# Editing a minibinder against a TetR-like C-terminal domain

Target, a TetR-like C-terminal domain-containing protein from Micrococcales: AGQVGIAVPSLYKHVSSLADLRREVAIASVNDLTKAISTATTGRAGRDAVRAMADALREFAHRHPGRYAATQVAARPHDPLDVGLAASSAETLAVIASVLRGFDLPPEATIDVIRVLRSAVHGFVVLEIGGGFGLPRDLDRSFEFLVDTVTVGIERLSLQGSARQ

Starting design, a 74-residue minibinder: SEEERKKKIERNFLVLLDILRASITHAERTGEPIDIKGHIDELDRTILVGKEIGSERLIEQAEDLIEHLERLEQ

This is the structural model for those sequences.
């Protein structure tokens, strides 16, 4: 990940104004990402929805790398100034939870599954944008394999098929 | 409209609360350690959101869960 285009000149006048600007950019960026995910996954379920979400994340990061980078900051728990970011982030969570609903996961697995999905796609996209894949292999195929691999892992957690081994 | 926006925010945080509640219930049943401070931090944020949008429901549900966690801490 590069620095977003919000890296602040050392000559800024007001620290609170810079923080306010960064916060507003983060909120807008999270909202844009959530809209991209929601648009891609509406009317889809299961594997298809996970694939559509992963593809939307990858496309968003390529088209808007600065906005994508701005989505990587969590709202602070006791700061009233972060209420707007928390609200935007909760919407993203709700959309992702809706995508996962069709997998009938153990309720306690939800956070870990979201983290796995986010981490896998993020890692691939950051390497891809940064030119970190030098070997001559089609990246679309590698990304498809990544998504399929994660999806198999998610399916193994399903309550319908995940009797204890 | 602003009322529609606030209702959407409320709905989204109710999803978050369901996720947090499931995490806590699972840890209690299995004996897994509970990150009580981490959960209270998330619930305090939910209370702030509830105050901002005027949702007594969010505030009450988050406070109930905090009270539950505080009892577990004893």
């Amino acid at each position: 990940a590069g620095q977003v285009g919000i890296a602040v000149p050392s000559l800024y006048k007001h620290v609170s104004s810079l923080a306010d600007l960064r916060r507003e950019v983060a909120i807008a960026s999270v909202n844009d990402l959530t809209k991209a995910i929601s648009t891609a996954t509406t009317g889809r379920a299961g594997r298809d929805a996970v694939r559509a979400m992963a593809d939307a994340l990858r496309e968003f990061a390529h088209r808007h790398p600065g906005r994508y980078a701005a989505t990587q900051v969590a709202a602070r728990p006791h700061d009233p100034l972060d209420v707007g970011l928390a609200a935007s982030s909760a919407e993203t969570l709700a959309v992702i939870a809706s995508v996962l609903r069709g997998f009938d996961l153990p309720p306690e697995a939800t956070i870990d599954v979201i983290r796995v999905l986010r981490s896998a796609v993020h890692g691939f996209v950051v390497l891809e944008i940064g030119g970190g894949f030098g070997l001559p292999r089609d990246l679309d195929r590698s990304f498809e394999f990544l998504v399929d691999t994660v999806t198999v892992g998610i399916e193994r957690l399903s309550l319908q098929g995940s009797a204890r081994q | 409209s602003e009322e529609e926006r606030k209702k959407k925010i409320e709905r989204n945080f109710l999803v978050l609360l369901d996720i947090l509640r499931a995490s806590i219930t699972h840890a209690e049943r299995t004996g897994e350690p509970i990150d009580i401070k981490g959960h209270i931090d998330e619930l305090d944020r939910t209370i702030l959101v509830g105050k901002e949008i005027g949702s007594e429901r969010l505030i009450e549900q988050a406070e109930d869960l905090i009270e539950h966690l505080e009892r577990l801490e004893q």

The site ran from a target loop, Ala75 to Asp82, along an alanine-rich helix, Val83 to Ala97, to a helical patch between Pro107 and Ile111. The binder's first helix lay across the helical parts, and its second covered the loop and the adjoining Val83 and Ala86. All structures and binding effects here are model predictions, and experiments might show otherwise.

## L16K

The takeaway for L16K was that predicted binding deteriorated. Leu16, in the binder's first helix, had rested against the target's Leu93, and with lysine the complex could not be placed reliably. A charge beside that hydrophobic side chain may have been more than the starting design could absorb.

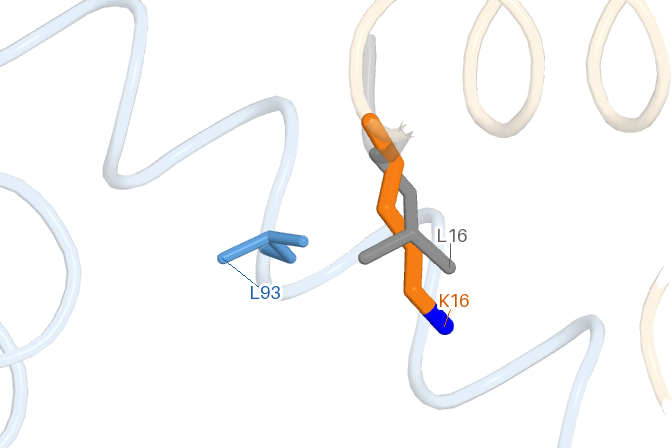
L16K near Leu93, laid onto the earlier pose, with the old side chain gray, the new one orange and the target blue. Here and below, any dashes link polar atoms that lie close in one sampled model; the description keeps to bonds found in a majority of the models.

## R45F

R45F left the binder's modelled hold looser than the starting design's. Arg45, in the second helix, had hydrogen-bonded to the backbone of the target's Ala75 and lain against Ala75, Pro77 and Ala86. Phenylalanine gave no dependable pose, perhaps because a rigid ring could not follow the path of a flexible chain.

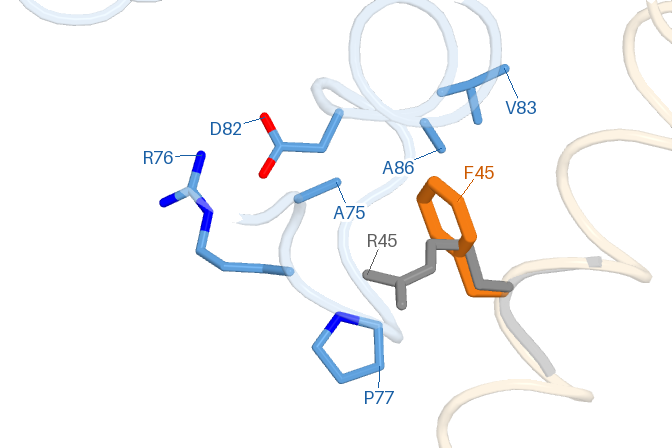
R45F laid onto the earlier pose, near the target's Ala75, Pro77 and Ala86.

## N12L

The computed verdict on N12L was reduced binding. The binder's Asn12 had sat against Ala90, Glu91 and Ala94 on the target helix. Leucine might seem a natural partner for alanines, but the pose became uncertain, so the shape or polarity of asparagine may have mattered.

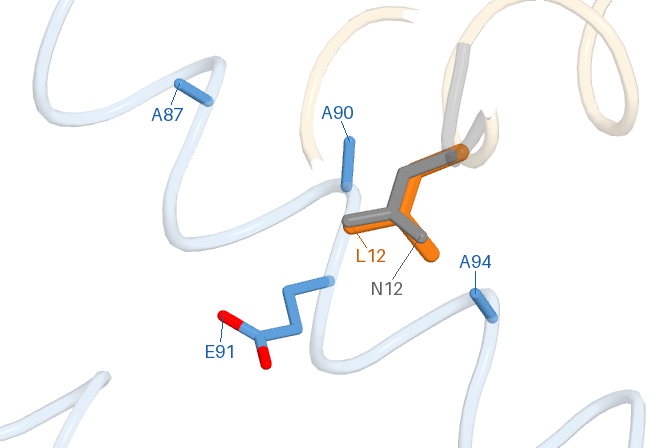
N12L laid onto the earlier pose, by the target's Ala90, Glu91 and Ala94.

## I9E

The I9E variant was predicted to bind more weakly than the starting design. Ile9 of the first helix had covered the target's Ala87, and no clear arrangement emerged with glutamate. An alanine methyl group offers a carboxylate nothing in return for lost water, which probably explains the cost.

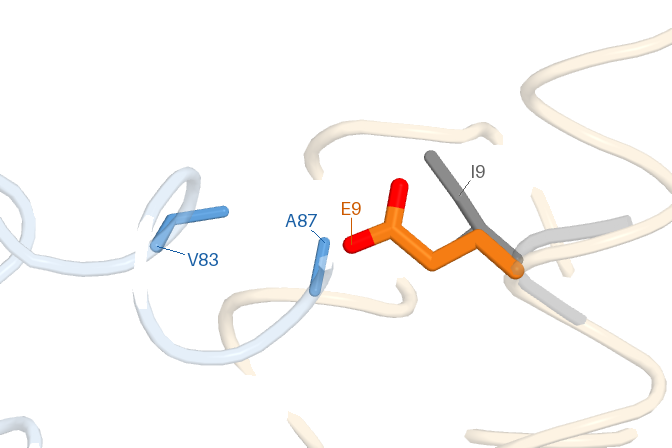
I9E laid onto the earlier pose, with the target's Val83 and Ala87.

## N12F

N12F performed worse against the target in the prediction. The binder again lacked a settled pose once Asn12 was gone from Ala90, Glu91 and Ala94. Together with leucine, this suggested a close approach between the helices that disfavored larger nonpolar groups.

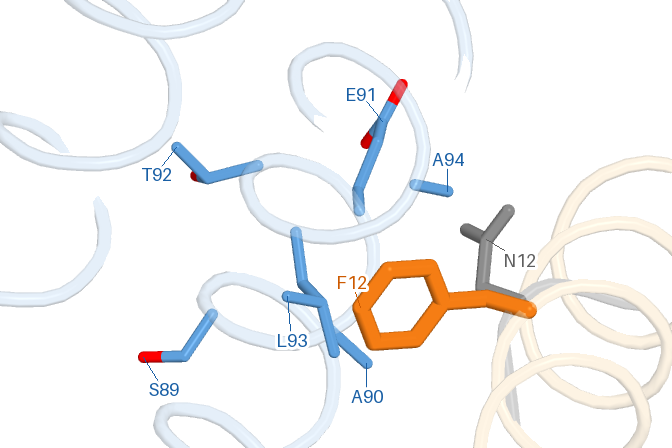
N12F laid onto the earlier pose, along the target helix from Ser89 to Ala94.

## E52W

E52W came out as a large predicted gain. Glu52, in the second helix, had touched only the target's Val83, whereas tryptophan spread across Val83, Gly84 and Ala87. The binder's Leu48 also picked up the target's Pro80. Glycine and alanine leave a helix surface open, and the broad indole probably covered it much better than a carboxylate could. This became the best design so far, and later variants carried Trp52 forward.

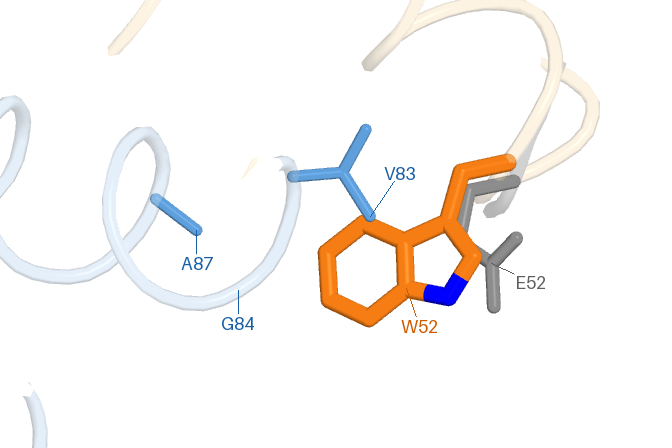
E52W with the target's Val83, Gly84 and Ala87.

## H39F

With H39F, predicted binding deteriorated relative to the E52W design. Neither histidine nor phenylalanine at this second-helix position kept in touch with the target, so the contacts did not explain the loss.

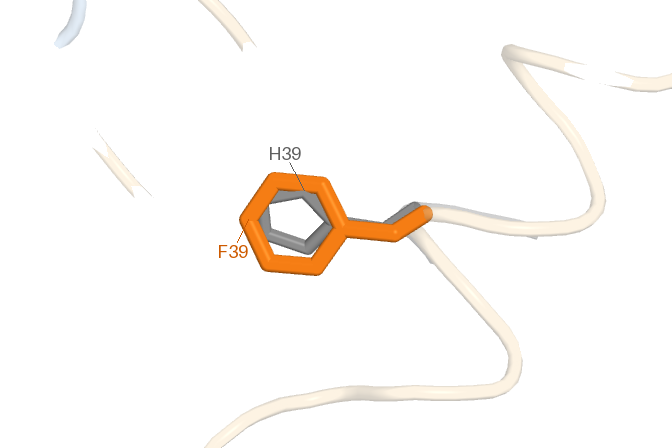
H39F, with no target residue close enough to draw.

## R45H

R45H left the modelled hold far looser. Arginine's hydrogen bond to the target's Ala75 and its contacts with Pro77 and Ala86 gave way to an uncertain pose. Histidine is polar but short, and like phenylalanine it put a stiff ring where a long, pliable chain apparently fitted.

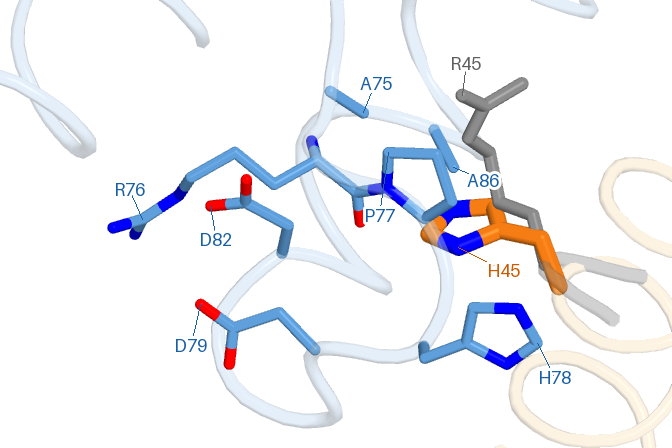
R45H beside the target's Ala75 to Asp79, Asp82 and Ala86.

## V49L

The verdict on V49L was sharply reduced binding in the model. In the best design so far, Val49 of the second helix met the target's Val83. With leucine the binder could not be positioned with confidence, suggesting little room for a longer side chain a helical turn from Trp52.

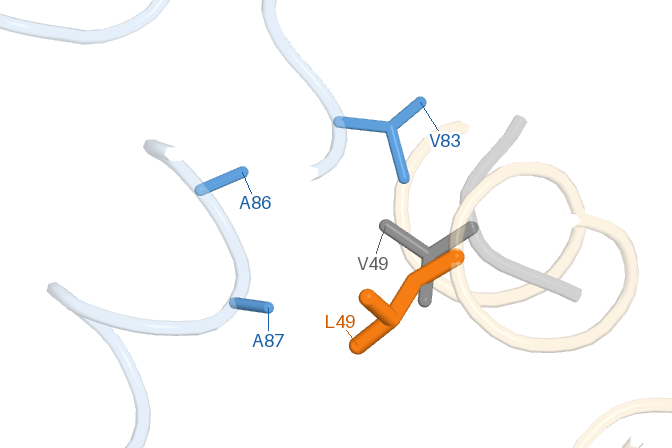
V49L near the target's Val83, Ala86 and Ala87.

## W52F

The W52F variant was expected to bind far more weakly than the best design so far. Phenylalanine kept the target's Val83 but did not reach Gly84 or Ala87. The binder's Leu48 also lost Pro80, and its Val49 lost Val83. Aromatic character alone was evidently insufficient, and the larger indole seemed to help seat its neighbors too.

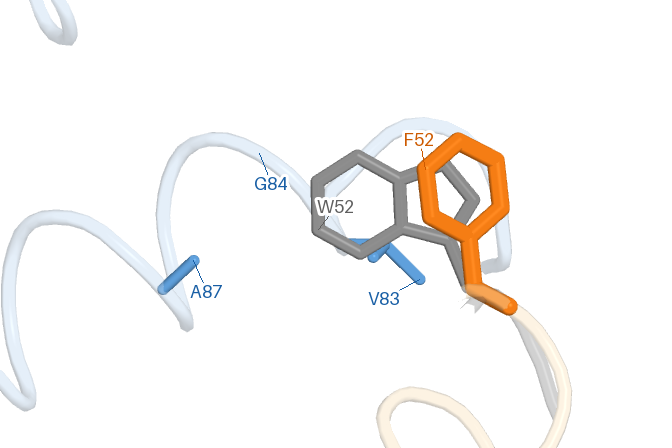
W52F with the target's Val83, Gly84 and Ala87.

## V49P

V49P performed far worse in the prediction than the best design so far. Valine's contact with the target's Val83 gave way to an unresolved binding mode. Proline lacks the backbone NH that a helix needs, so it probably distorted this closely fitted stretch.

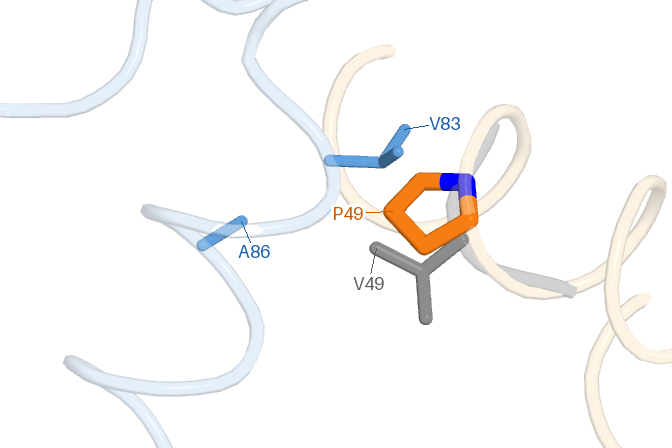
V49P laid onto the earlier pose, near the target's Val83 and Ala86.

## L16A

L16A registered as a predicted loss. Where the binder's leucine had leaned on the target's Leu93, alanine only grazed it. A methyl group was probably too short to bridge the gap.

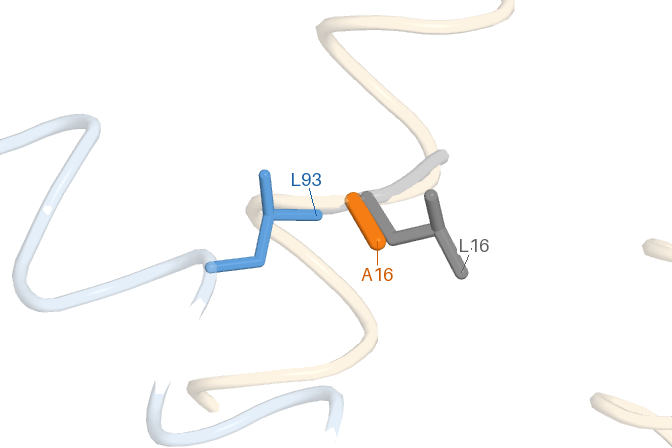
L16A opposite the target's Leu93.

## H68R

For H68R, the takeaway was improved predicted binding. Position 68 lay in the binder's third helix, with no lasting target contact before or after. A hydrogen bond between the binder's His26 and the target's Glu108 actually disappeared, so the contacts did not account for the gain. E52W/H68R became the best design so far.

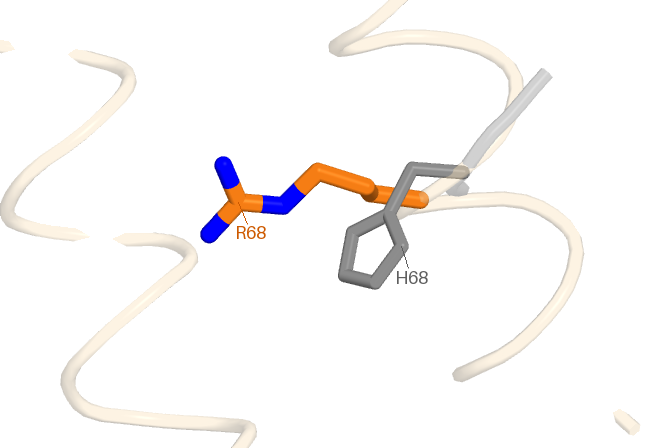
H68R, with no target residue near enough to draw.

## L16K on the E52W/H68R design

Here L16K left the computed hold about as it was. Lysine lay against the target's Leu93 as leucine had, presumably using its methylene chain. The same edit had hurt the starting design, so a better-anchored binder may have been able to tolerate the charge. Read alongside alanine, this suggested that the position needed enough hydrocarbon to reach Leu93. Leu16 was retained.

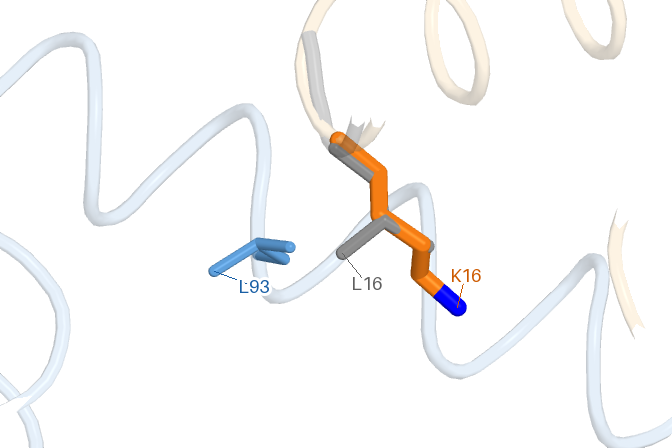
L16K next to the target's Leu93.

## H26Y/L72R

The modelled verdict on H26Y/L72R was greatly reduced binding. Tyrosine in the first helix touched the target's Glu108 as histidine had, and position 72 in the third helix made no stable target contact with either side chain. The contacts offered no explanation, and neither edit could be singled out.

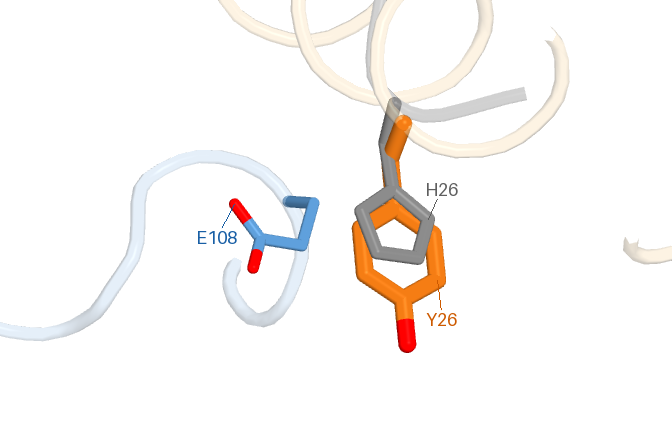
H26Y beside the target's Glu108.

## I19L/S23L

The I19L/S23L variant was predicted to bind far more weakly than the best design so far. In the first helix, Leu19 kept isoleucine's target partners, Leu93, Thr110 and Ile111. Ser23 had only brushed the target's Ile111, while Leu23 pressed against both Ile111 and Glu108. More contact did not mean a better fit. Crowding, burial of the glutamate or altered branching at position 19 could each have contributed, and the edits were not tested apart.

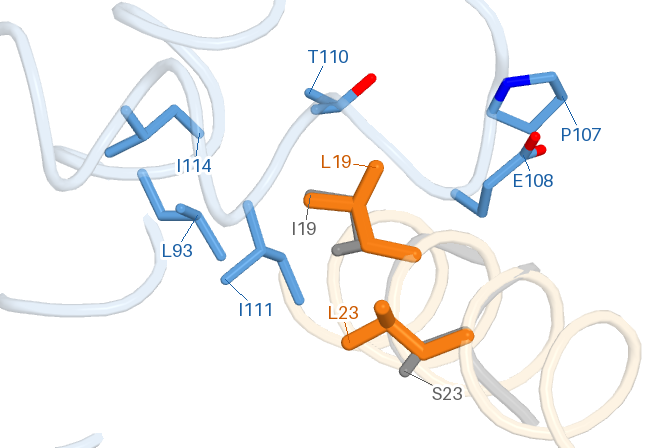
I19L/S23L among the target's Leu93, Pro107, Glu108, Thr110, Ile111 and Ile114.

## R29E/R45M

R29E/R45M performed better in the prediction than the best design so far. Position 29, in the first helix, had no persistent target contact with either charge. Met45 gave up arginine's hold on the target's Ala75, kept Pro77 and Ala86, and added Asp82 and Val83. Elsewhere, the binder's Val15 met Ala94, its Asp41 regained a hydrogen bond to His78, and its Leu48 left Asp79.

Methionine is unbranched and flexible like arginine, which may be why it fitted where the rings had not. The gain could not be assigned to either edit alone, and both were kept.

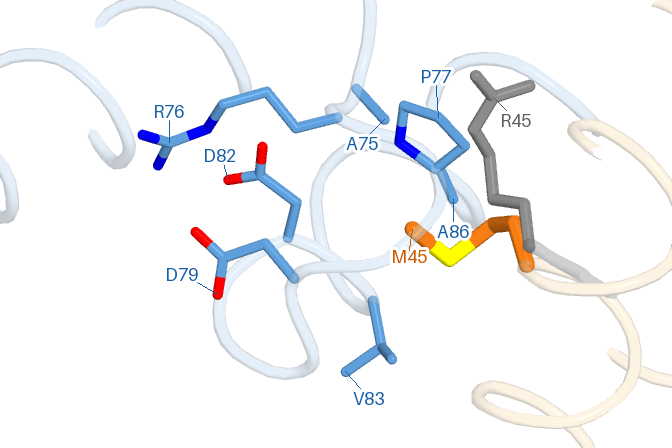
R45M near the target's Ala75, Pro77, Asp82, Val83 and Ala86.

## The final design

The best design overall carried R29E/R45M/E52W/H68R. It had a confidently modelled interface and was predicted to bind far better than the start.

Final sequence: SEEERKKKIERNFLVLLDILRASITHAEETGEPIDIKGHIDELDMTILVGKWIGSERLIEQAEDLIERLERLEQ

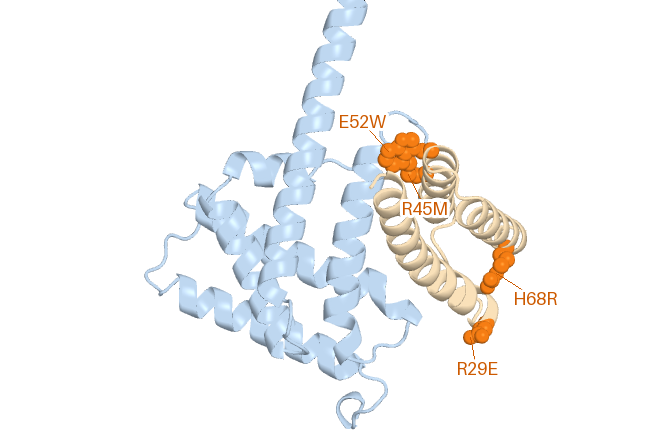
The final complex, with the target pale blue, the binder pale orange and the side chains that differ from the start as orange spheres.

## What this target wants

The predictions favored broad nonpolar cover over the target's Val83, Gly84 and Ala87, best supplied by the binder's Trp52 with a compact Val49 beside it. At binder position 45 they favored a long, flexible chain lying between the target's Pro77 and Ala86, and the hydrogen bond to Ala75 appeared dispensable.

Along the binder's first helix, they favored hydrophobic Ile9 over Ala87, small polar Asn12 against Ala90, Glu91 and Ala94, and a side chain at 16 long enough to reach Leu93. Ile19, Ser23 and His26 were best left alone, although the evidence came only from paired edits. The binder's Lys8 salt bridge to Glu91, Phe13 on the alanine-rich helix and Asp41 hydrogen bond to His78 also featured in the final interface, but were never edited.

The predictions argued against rings at binder position 45, larger hydrophobic groups at 12, leucine or proline at 49, glutamate at 9, and smaller side chains at 16 or 52. Positions away from the target, such as 39 and 68, shifted predicted binding in either direction and could not be assumed neutral.